Q: The target is a thioredoxin-like fold domain-containing protein from an unclassified Candidatus Bathyarchaeota archaeon, and the binder is a nanobody of 122 residues.
Target sequence: MIKIEYFHNPVCPYCPAAKRLLTKVIEGLNDIKLIDVNTYTEEGITRGTSLNLMAVPAIAINGVVKLTGWPFEAEDLLAYIDEAREK
Starting design: QVQLQESGGGLVQAGGSLRLSCAASGTIANINSMGWYRQAPGKERELVASILSNGIPFYADSVKGRFTISRDNAKNTVYLQMNSLKPEDTAVYYCAVSRRLFLRTVSSVAYWGQGTQVTVSS

Predicted starting complex, target first:
Amino acid sequence: MIKIEYFHNPVCPYCPAAKRLLTKVIEGLNDIKLIDVNTYTEEGITRGTSLNLMAVPAIAINGVVKLTGWPFEAEDLLAYIDEAREK
Amino acid sequence: QVQLQESGGGLVQAGGSLRLSCAASGTIANINSMGWYRQAPGKERELVASILSNGIPFYADSVKGRFTISRDNAKNTVYLQMNSLKPEDTAVYYCAVSRRLFLRTVSSVAYWGQGTQVTVSS
Repeated sequence: MIKIEYFHNPVCPYCPAAKRLLTKVIEGLNDIKLIDVNTYTEEGITRGTSLNLMAVPAIAINGVVKLTGWPFEAEDLLAYIDEAREK
Repeated sequence: QVQLQESGGGLVQAGGSLRLSCAASGTIANINSMGWYRQAPGKERELVASILSNGIPFYADSVKGRFTISRDNAKNTVYLQMNSLKPEDTAVYYCAVSRRLFLRTVSSVAYWGQGTQVTVSS
């Protein structure tokens, strides 16, 4: 099971586009747990701070930030998932 | 072991179209992506297009807008529709399958087809 944390907030103009891309990429993958992290919540701010997150949208995979700031490429997400499957 | 059966190559005039097919059989569990590479004489084998089991396609920049990859999961078959063909598309086209989601390099490929010649005359 690969944990993907998607970091966003309500004022982020590119976060909806990032979410759409992420959802499309992981469609049909049965080893993904997707967690929305809203950085405008106490829990979300705490989690982002613990990862030294500097911008949204951002993607962390198994607790490691892989992408920050839009745009993202589907190819990079897939490559990071392949990496996570191999440990 | 996986067997790949390719078809659809041939000779065509520039501006024409061809449709390639590749059917996979055998121990095909854990195949996550299928695609096509090509190799022109004196050049390295390069990715043309790939497609995931969920239908997400990827294309080399040189073929975007002209080629369309598609997949029939029930038949474990991948198709490459090649339109607006150019002489620089002339190559041996190889079907490829991988356990990886993203096919980037030849080292990612688990099994290769025998190849089918595509020749585009001007």
Where on the target does the starting design sit?

A: It sits on two neighbouring stretches. One is a helix running through Ala74, Glu75, Leu78, Ile81, Asp82 and Glu86; the other is a helix end at Lys24 and Val25, with the loop residues Glu27 and Leu29 just after it. The surface therefore mixes greasy patches with acidic side chains. Residues are numbered sequentially along each chain. All structures and binding outcomes discussed here are computed, not measured.

Q: What does the nanobody place there?

A: From CDR2, Leu52 touches target Leu78, Ile56 touches target Lys24 and Val25, Phe58 lies against target Ala74, Glu75 and Leu78, and the Asn54 side chain hydrogen-bonds to the backbone of target Glu27. From CDR3, Arg100 forms salt bridges with target Asp82 and Glu86. Leu101 nestles among target Leu29, Leu78, Ile81 and Asp82, while Phe102 contacts target Glu75. The backbones of Leu101 and Phe102 both hydrogen-bond to target Asp82. This design is the first reference.

Q: Take F58I in CDR2 together with F102R in CDR3. How does the pair fare?

A: It is predicted to be beneficial, and it becomes the reference. Ile58 is smaller than the phenylalanine and keeps only the contact with target Glu75. Arg102 reaches target Glu75, Leu78 and Ala79, adds a salt bridge with Glu75, and keeps its backbone bond to Asp82. The unedited Arg104 also gains a salt bridge with Glu75. Positive charge beside an acidic residue probably helps, but the step cannot divide the credit between the edits.

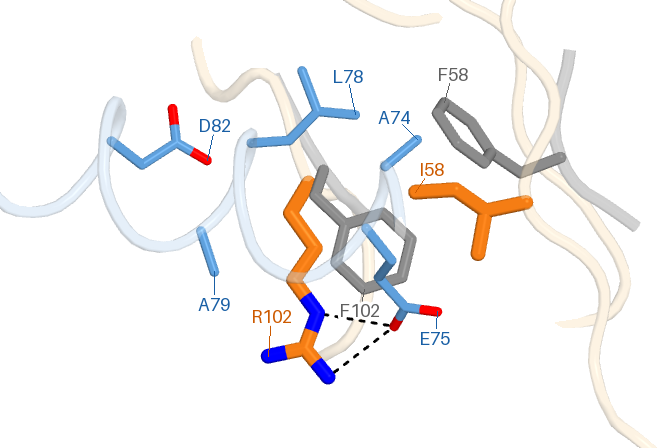
Close-up of F58I and F102R, with the old side chains in gray, the new ones in orange and target Ala74, Glu75, Leu78, Ala79 and Asp82 in blue. The close-ups each come from a single predicted structure, whose polar contacts are dashed; the text follows the consensus of the predictions, so the two can differ.

Q: Next, N30G in CDR1 with T105K in CDR3. Neither original residue has a steady contact with the target.

A: The pair ranks higher than the reference and replaces it. Gly30 and Lys105 make no steady contact either; the one recorded gain is that Arg104 now also lies against target Glu75. An added positive charge near an acidic surface may help from a distance, but the contacts do not settle the matter, or say which edit counts.

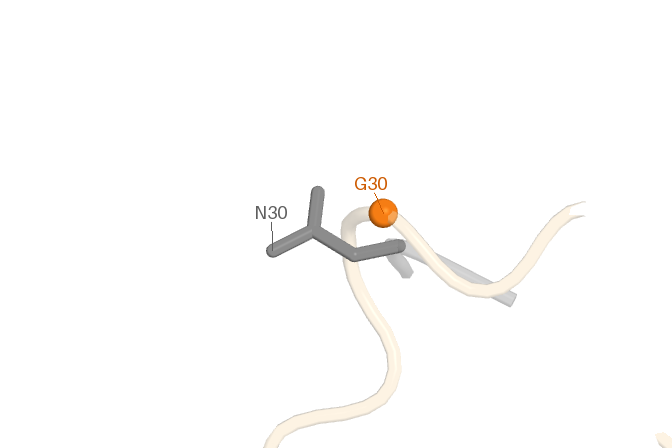
Close-up of N30G, where no target residue is close enough to be drawn.

Q: What about N54S in CDR2 with R102Y in CDR3?

A: Predicted affinity falls sharply, so the reference stands. In it, the Asn54 side chain hydrogen-bonds to the backbone of target Lys24, Val25 and Glu27, and the Asn54 backbone also bonds to Lys24. Arg102 holds its salt bridge with target Glu75. With both edits, the model yields no placement it can trust. Serine is shorter and tyrosine carries no positive charge, so both anchors are plausibly weakened, in unknown shares.

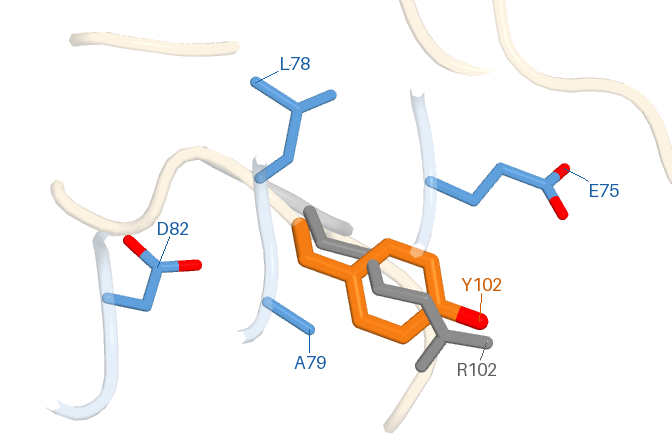
Close-up of R102Y, with target Glu75, Leu78, Ala79 and Asp82.

Q: And L103I, in the middle of CDR3, at a residue with no steady target contact?

A: This edit is predicted to be strongly deleterious and is dropped. The binding pose becomes unreliable, although leucine and isoleucine are equally greasy and similar in size. The contacts do not explain the result. One possibility is that Leu103 supports the shape of the loop rather than touching the target.

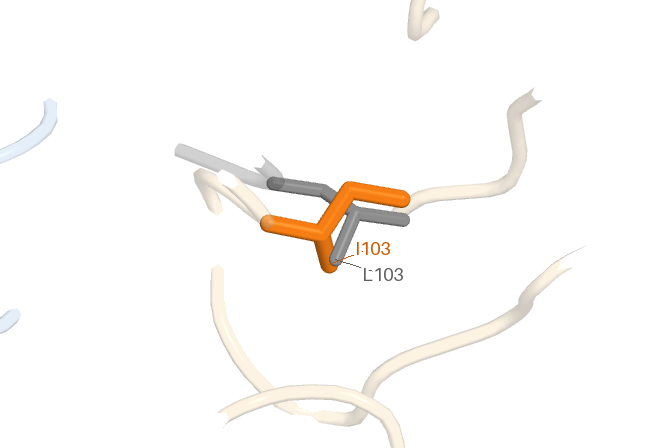
Close-up of L103I, where no target residue is close enough to be drawn.

Q: Consider R102F with K105T, both in CDR3.

A: The pair ranks far lower than the reference, which is kept. Phe102 still touches target Glu75, Leu78 and Ala79, and its backbone still bonds to Asp82, but the salt bridge with Glu75 is gone. Arg104 loses its own contact and salt bridge with Glu75, and Asn54 loses its backbone bond to target Lys24. Thr105, like Lys105, has no steady contact. The likely reason is lost positive charge near Glu75, though the two edits cannot be separated.

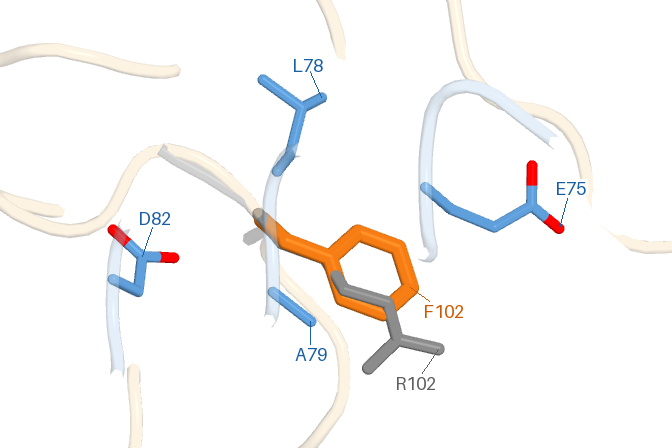
Close-up of R102F, with target Glu75, Leu78, Ala79 and Asp82.

Q: Now L101N, a single edit in CDR3.

A: Predicted affinity drops by a large margin, and the reference is unchanged. Leu101 lies among target Leu29, Leu78, Ile81, Asp82 and Arg85, with its backbone bonded to Asp82. Asparagine leaves the model without a dependable pose. A polar amide is probably a poor substitute where leucine meets several greasy side chains.

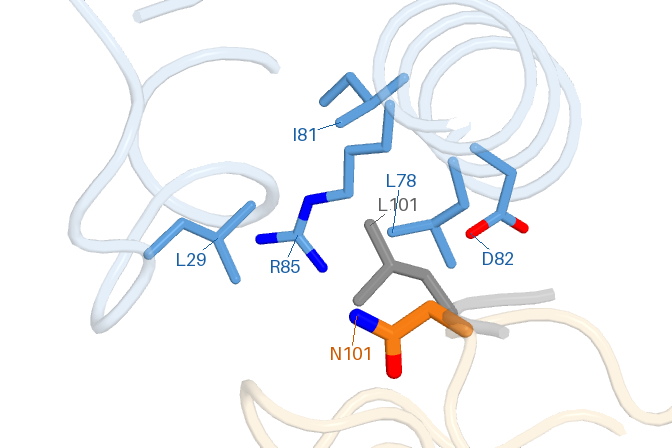
Close-up of L101N, laid onto the earlier design's pose, with target Leu29, Leu78, Ile81, Asp82 and Arg85.

Q: How about I56P in CDR2 with R104H in CDR3?

A: Together they are predicted to be strongly deleterious, and neither is carried forward. Ile56 touches target Lys24 and Val25, while Arg104 contacts Glu75 and forms a salt bridge with it. After the edits, no convincing pose remains. Proline is rigid and histidine is less reliably charged than arginine, so either could do harm; the step does not show which does.

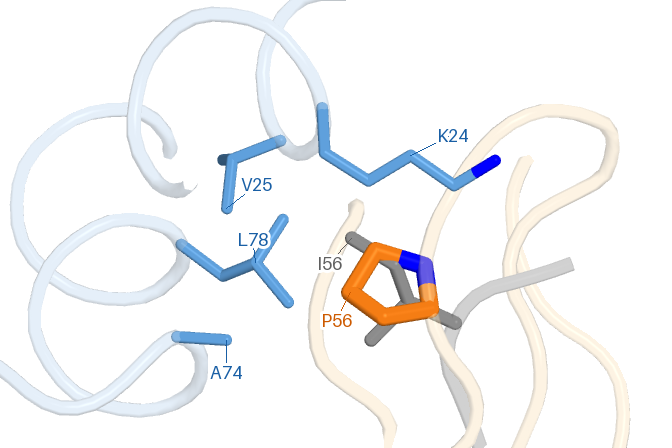
Close-up of I56P, with target Lys24, Val25, Ala74 and Leu78.

Q: Try L101D, another single edit at the CDR3 leucine.

A: It ranks far below the reference, which stays. The same greasy contacts with target Leu29, Leu78 and Ile81 are at stake, and again the pose cannot be relied on. Aspartate is polar and also brings a negative charge close to target Asp82, which would be expected to repel it.

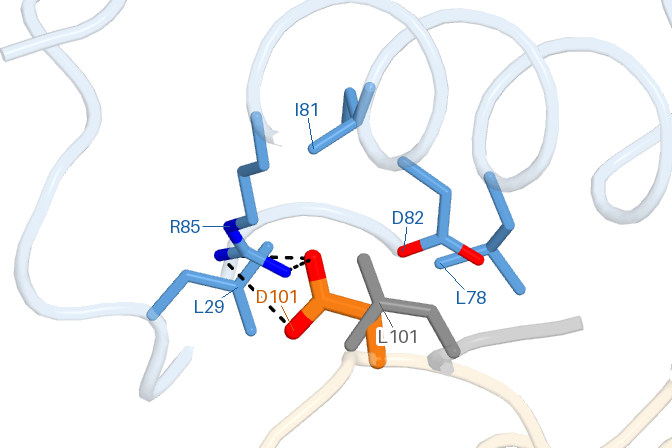
Close-up of L101D, with target Leu29, Leu78, Ile81, Asp82 and Arg85.

Q: What do N32G in CDR1 and N54Y in CDR2 do together?

A: A large fall in predicted affinity follows, and the reference holds. Asn32 makes only marginal contact with target Arg85, whereas Asn54 has its set of hydrogen bonds to target Lys24, Val25 and Glu27. The edited design has no confidently modelled position. Tyrosine is much bulkier than asparagine and lacks its amide, which may cost those bonds, but the glycine edit cannot be ruled out as a contributor.

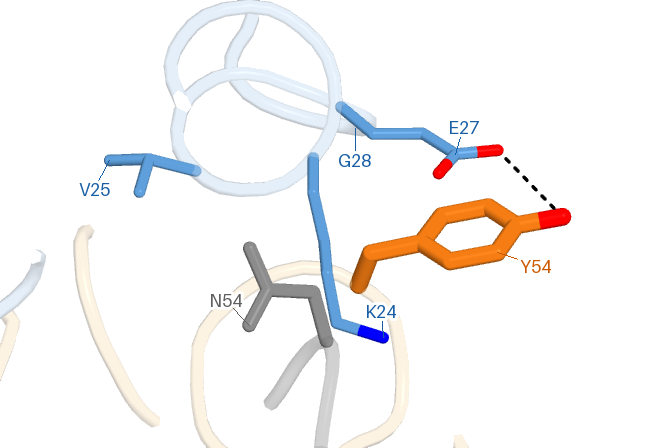
Close-up of N54Y, with target Lys24, Val25, Glu27 and Gly28.

Q: Then I58V in CDR2 with L101F in CDR3?

A: The pair is predicted to be deleterious, by a wide margin, and is set aside. Ile58 touches target Glu75, and Leu101 has its greasy contacts along the helix. Neither new residue is placed with confidence. Phenylalanine is greasy too, so if position 101 is responsible, its larger size may be the trouble; the pairing leaves that open.

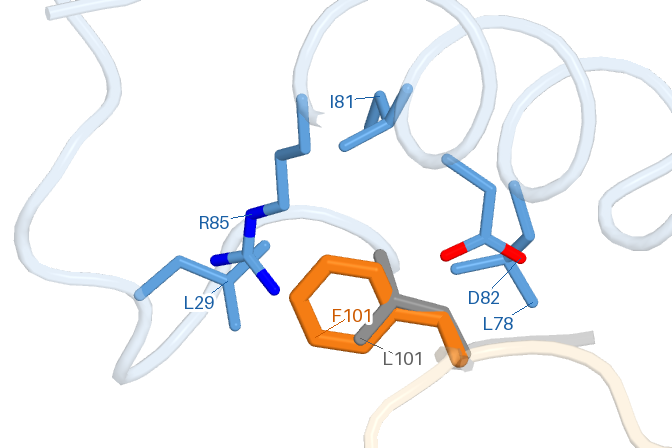
Close-up of L101F, with target Leu29, Leu78, Ile81, Asp82 and Arg85.

Q: Consider N32S in CDR1 with I56F in CDR2.

A: This step is predicted to be neutral, so the reference is retained. Ser32 gains a hydrogen bond to target Arg85. Phe56 keeps the contacts with target Lys24 and Val25 and adds Leu21 and Ala74, while Ile58 now reaches Leu78. Against that, Asn54 loses its backbone bond to target Lys24, and Arg104 no longer lies against Glu75. Gains and losses may roughly cancel.

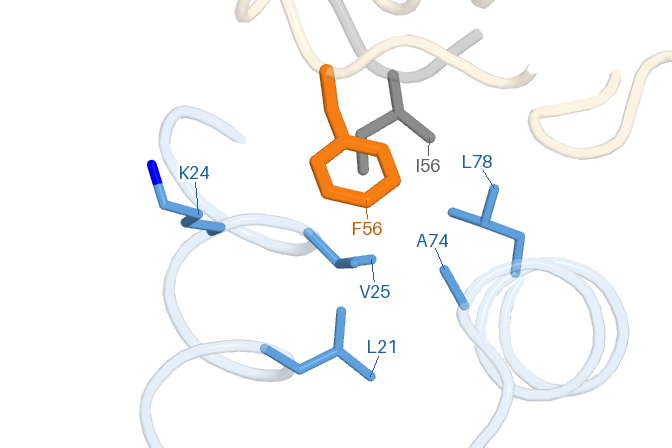
Close-up of I56F, with target Leu21, Lys24, Val25, Ala74 and Leu78.

Q: What does L52T do, alone, in CDR2?

A: Predicted affinity rises, and the design with Thr52 becomes the reference. Thr52 still touches target Leu78, and Ile56 now touches it as well. There are losses: Asn54 gives up both its hydrogen bonds to target Lys24, and Leu101 its side-chain contact with Asp82. The smaller threonine may let neighbouring side chains settle better, but a count of contacts alone would not have predicted the gain.

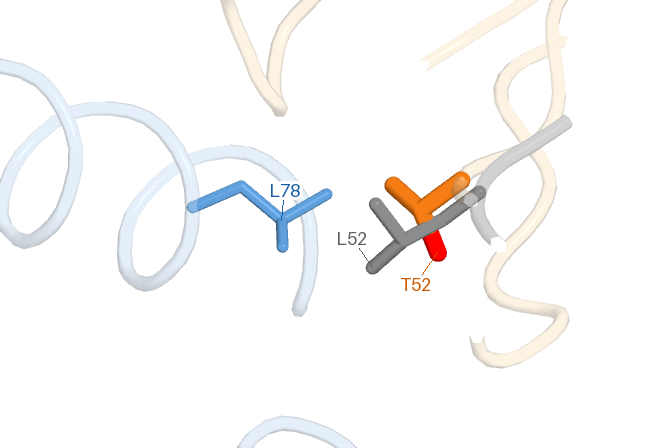
Close-up of L52T, with target Leu78.

Q: And T52K, at that same position?

A: It ranks far lower, so Thr52 stays. Thr52 sits against target Leu78, and with lysine the model finds no pose worth trusting. A long, charged side chain is probably a poor match for a greasy leucine.

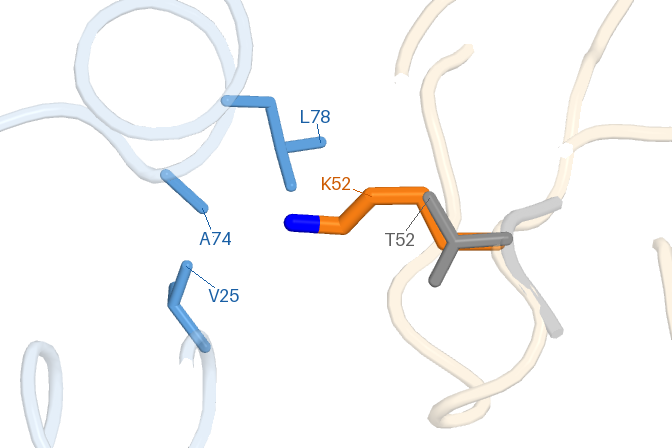
Close-up of T52K, laid onto the earlier design's pose, with target Val25, Ala74 and Leu78.

Q: Take I58R in CDR2 with L101V in CDR3.

A: The combination is predicted to be strongly deleterious and goes no further. In the reference, Ile58 touches target Glu75, and Leu101 touches Leu78 and Ile81 while its backbone bonds to Asp82. Afterwards the pose is no longer dependable. Arginine near Glu75 might look attractive on charge alone, yet it does not rescue the pair. Valine is smaller than leucine and may fill the greasy site less well, but the blame cannot be assigned.

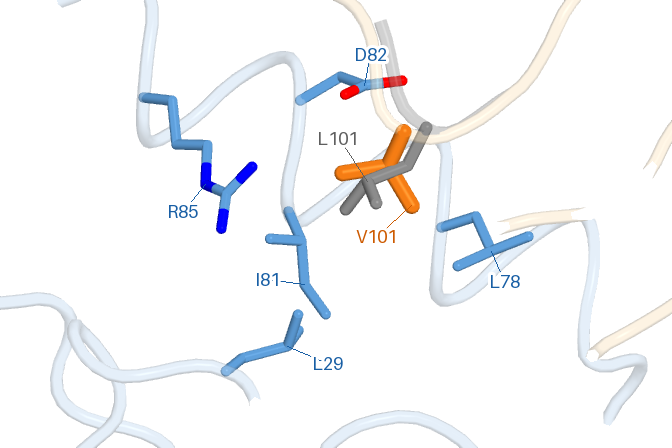
Close-up of L101V, laid onto the earlier design's pose, with target Leu29, Leu78, Ile81, Asp82 and Arg85.

Q: How do T52L in CDR2 and R102L in CDR3 fare as a pair?

A: Predicted affinity falls steeply, leaving the reference in place. Leu52 still touches target Leu78, but Ile56 loses that contact. Leu102 keeps its contacts with target Glu75, Leu78 and Ala79 and its backbone bond to Asp82, without the salt bridge to Glu75. Leu101 even gains contacts with Asp82 and Arg85. The missing charge at 102 is a likely cause, though restoring Leu52 may contribute.

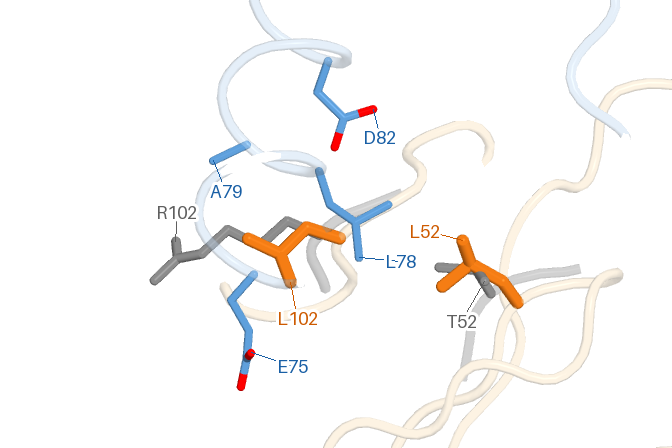
Close-up of T52L and R102L, with target Glu75, Leu78, Ala79 and Asp82.

Q: What about R104Y, alone, in CDR3?

A: It is predicted to be deleterious, plainly but less drastically than many others, and the reference is kept. Arg104 holds a salt bridge with target Glu75; Tyr104 has no steady contact. Arg102, though unedited, loses its salt bridge with Glu75 too. Losing positive charge beside an acidic residue fits the drop.

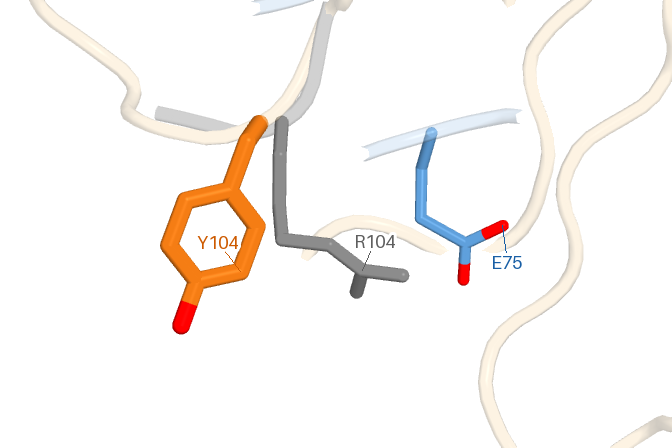
Close-up of R104Y, with target Glu75.

Q: Which design is the best overall?

A: It is the reference carrying F58I, F102R, N30G, T105K and L52T, and it is predicted to rank far above the starting design, with a confidently modelled interface.
Final design: QVQLQESGGGLVQAGGSLRLSCAASGTIAGINSMGWYRQAPGKERELVASITSNGIPIYADSVKGRFTISRDNAKNTVYLQMNSLKPEDTAVYYCAVSRRLRLRKVSSVAYWGQGTQVTVSS

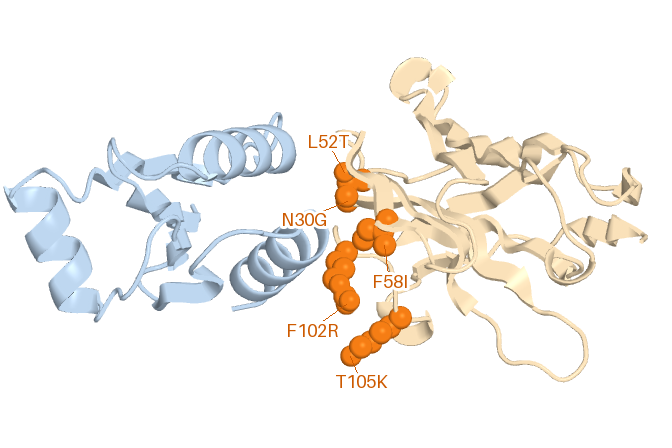
The whole final complex, with the target in pale blue, the binder in pale orange and the side chains that differ from the start as orange spheres.

Q: What, then, does this target want from a binder?

A: The predictions favor a greasy anchor flanked by positive charge. Leu101 is the clearest anchor, against target Leu78 and Ile81: asparagine and aspartate each fail alone, and phenylalanine and valine fail in pairs, so keep leucine. Around target Glu75, favor arginine at 102 and 104. Tyrosine at 104 is worse by itself, while the evidence at 102 comes only from paired edits. Arg100, never varied, pairs with target Asp82 and Glu86 and is sensible to keep.

In CDR2, a small threonine at 52 suits target Leu78 better than leucine, and lysine should be avoided. Asn54 seems worth keeping for its bonds to the target backbone at Val25 and Glu27, though its replacements were tested only in pairs. Position 56 favors a greasy side chain against target Lys24 and Val25; phenylalanine looks tolerable there, proline doubtful. Isoleucine at 58 belongs to the best design, but its own share is unresolved. Finally, leave Leu103 alone: a residue without target contacts can still matter.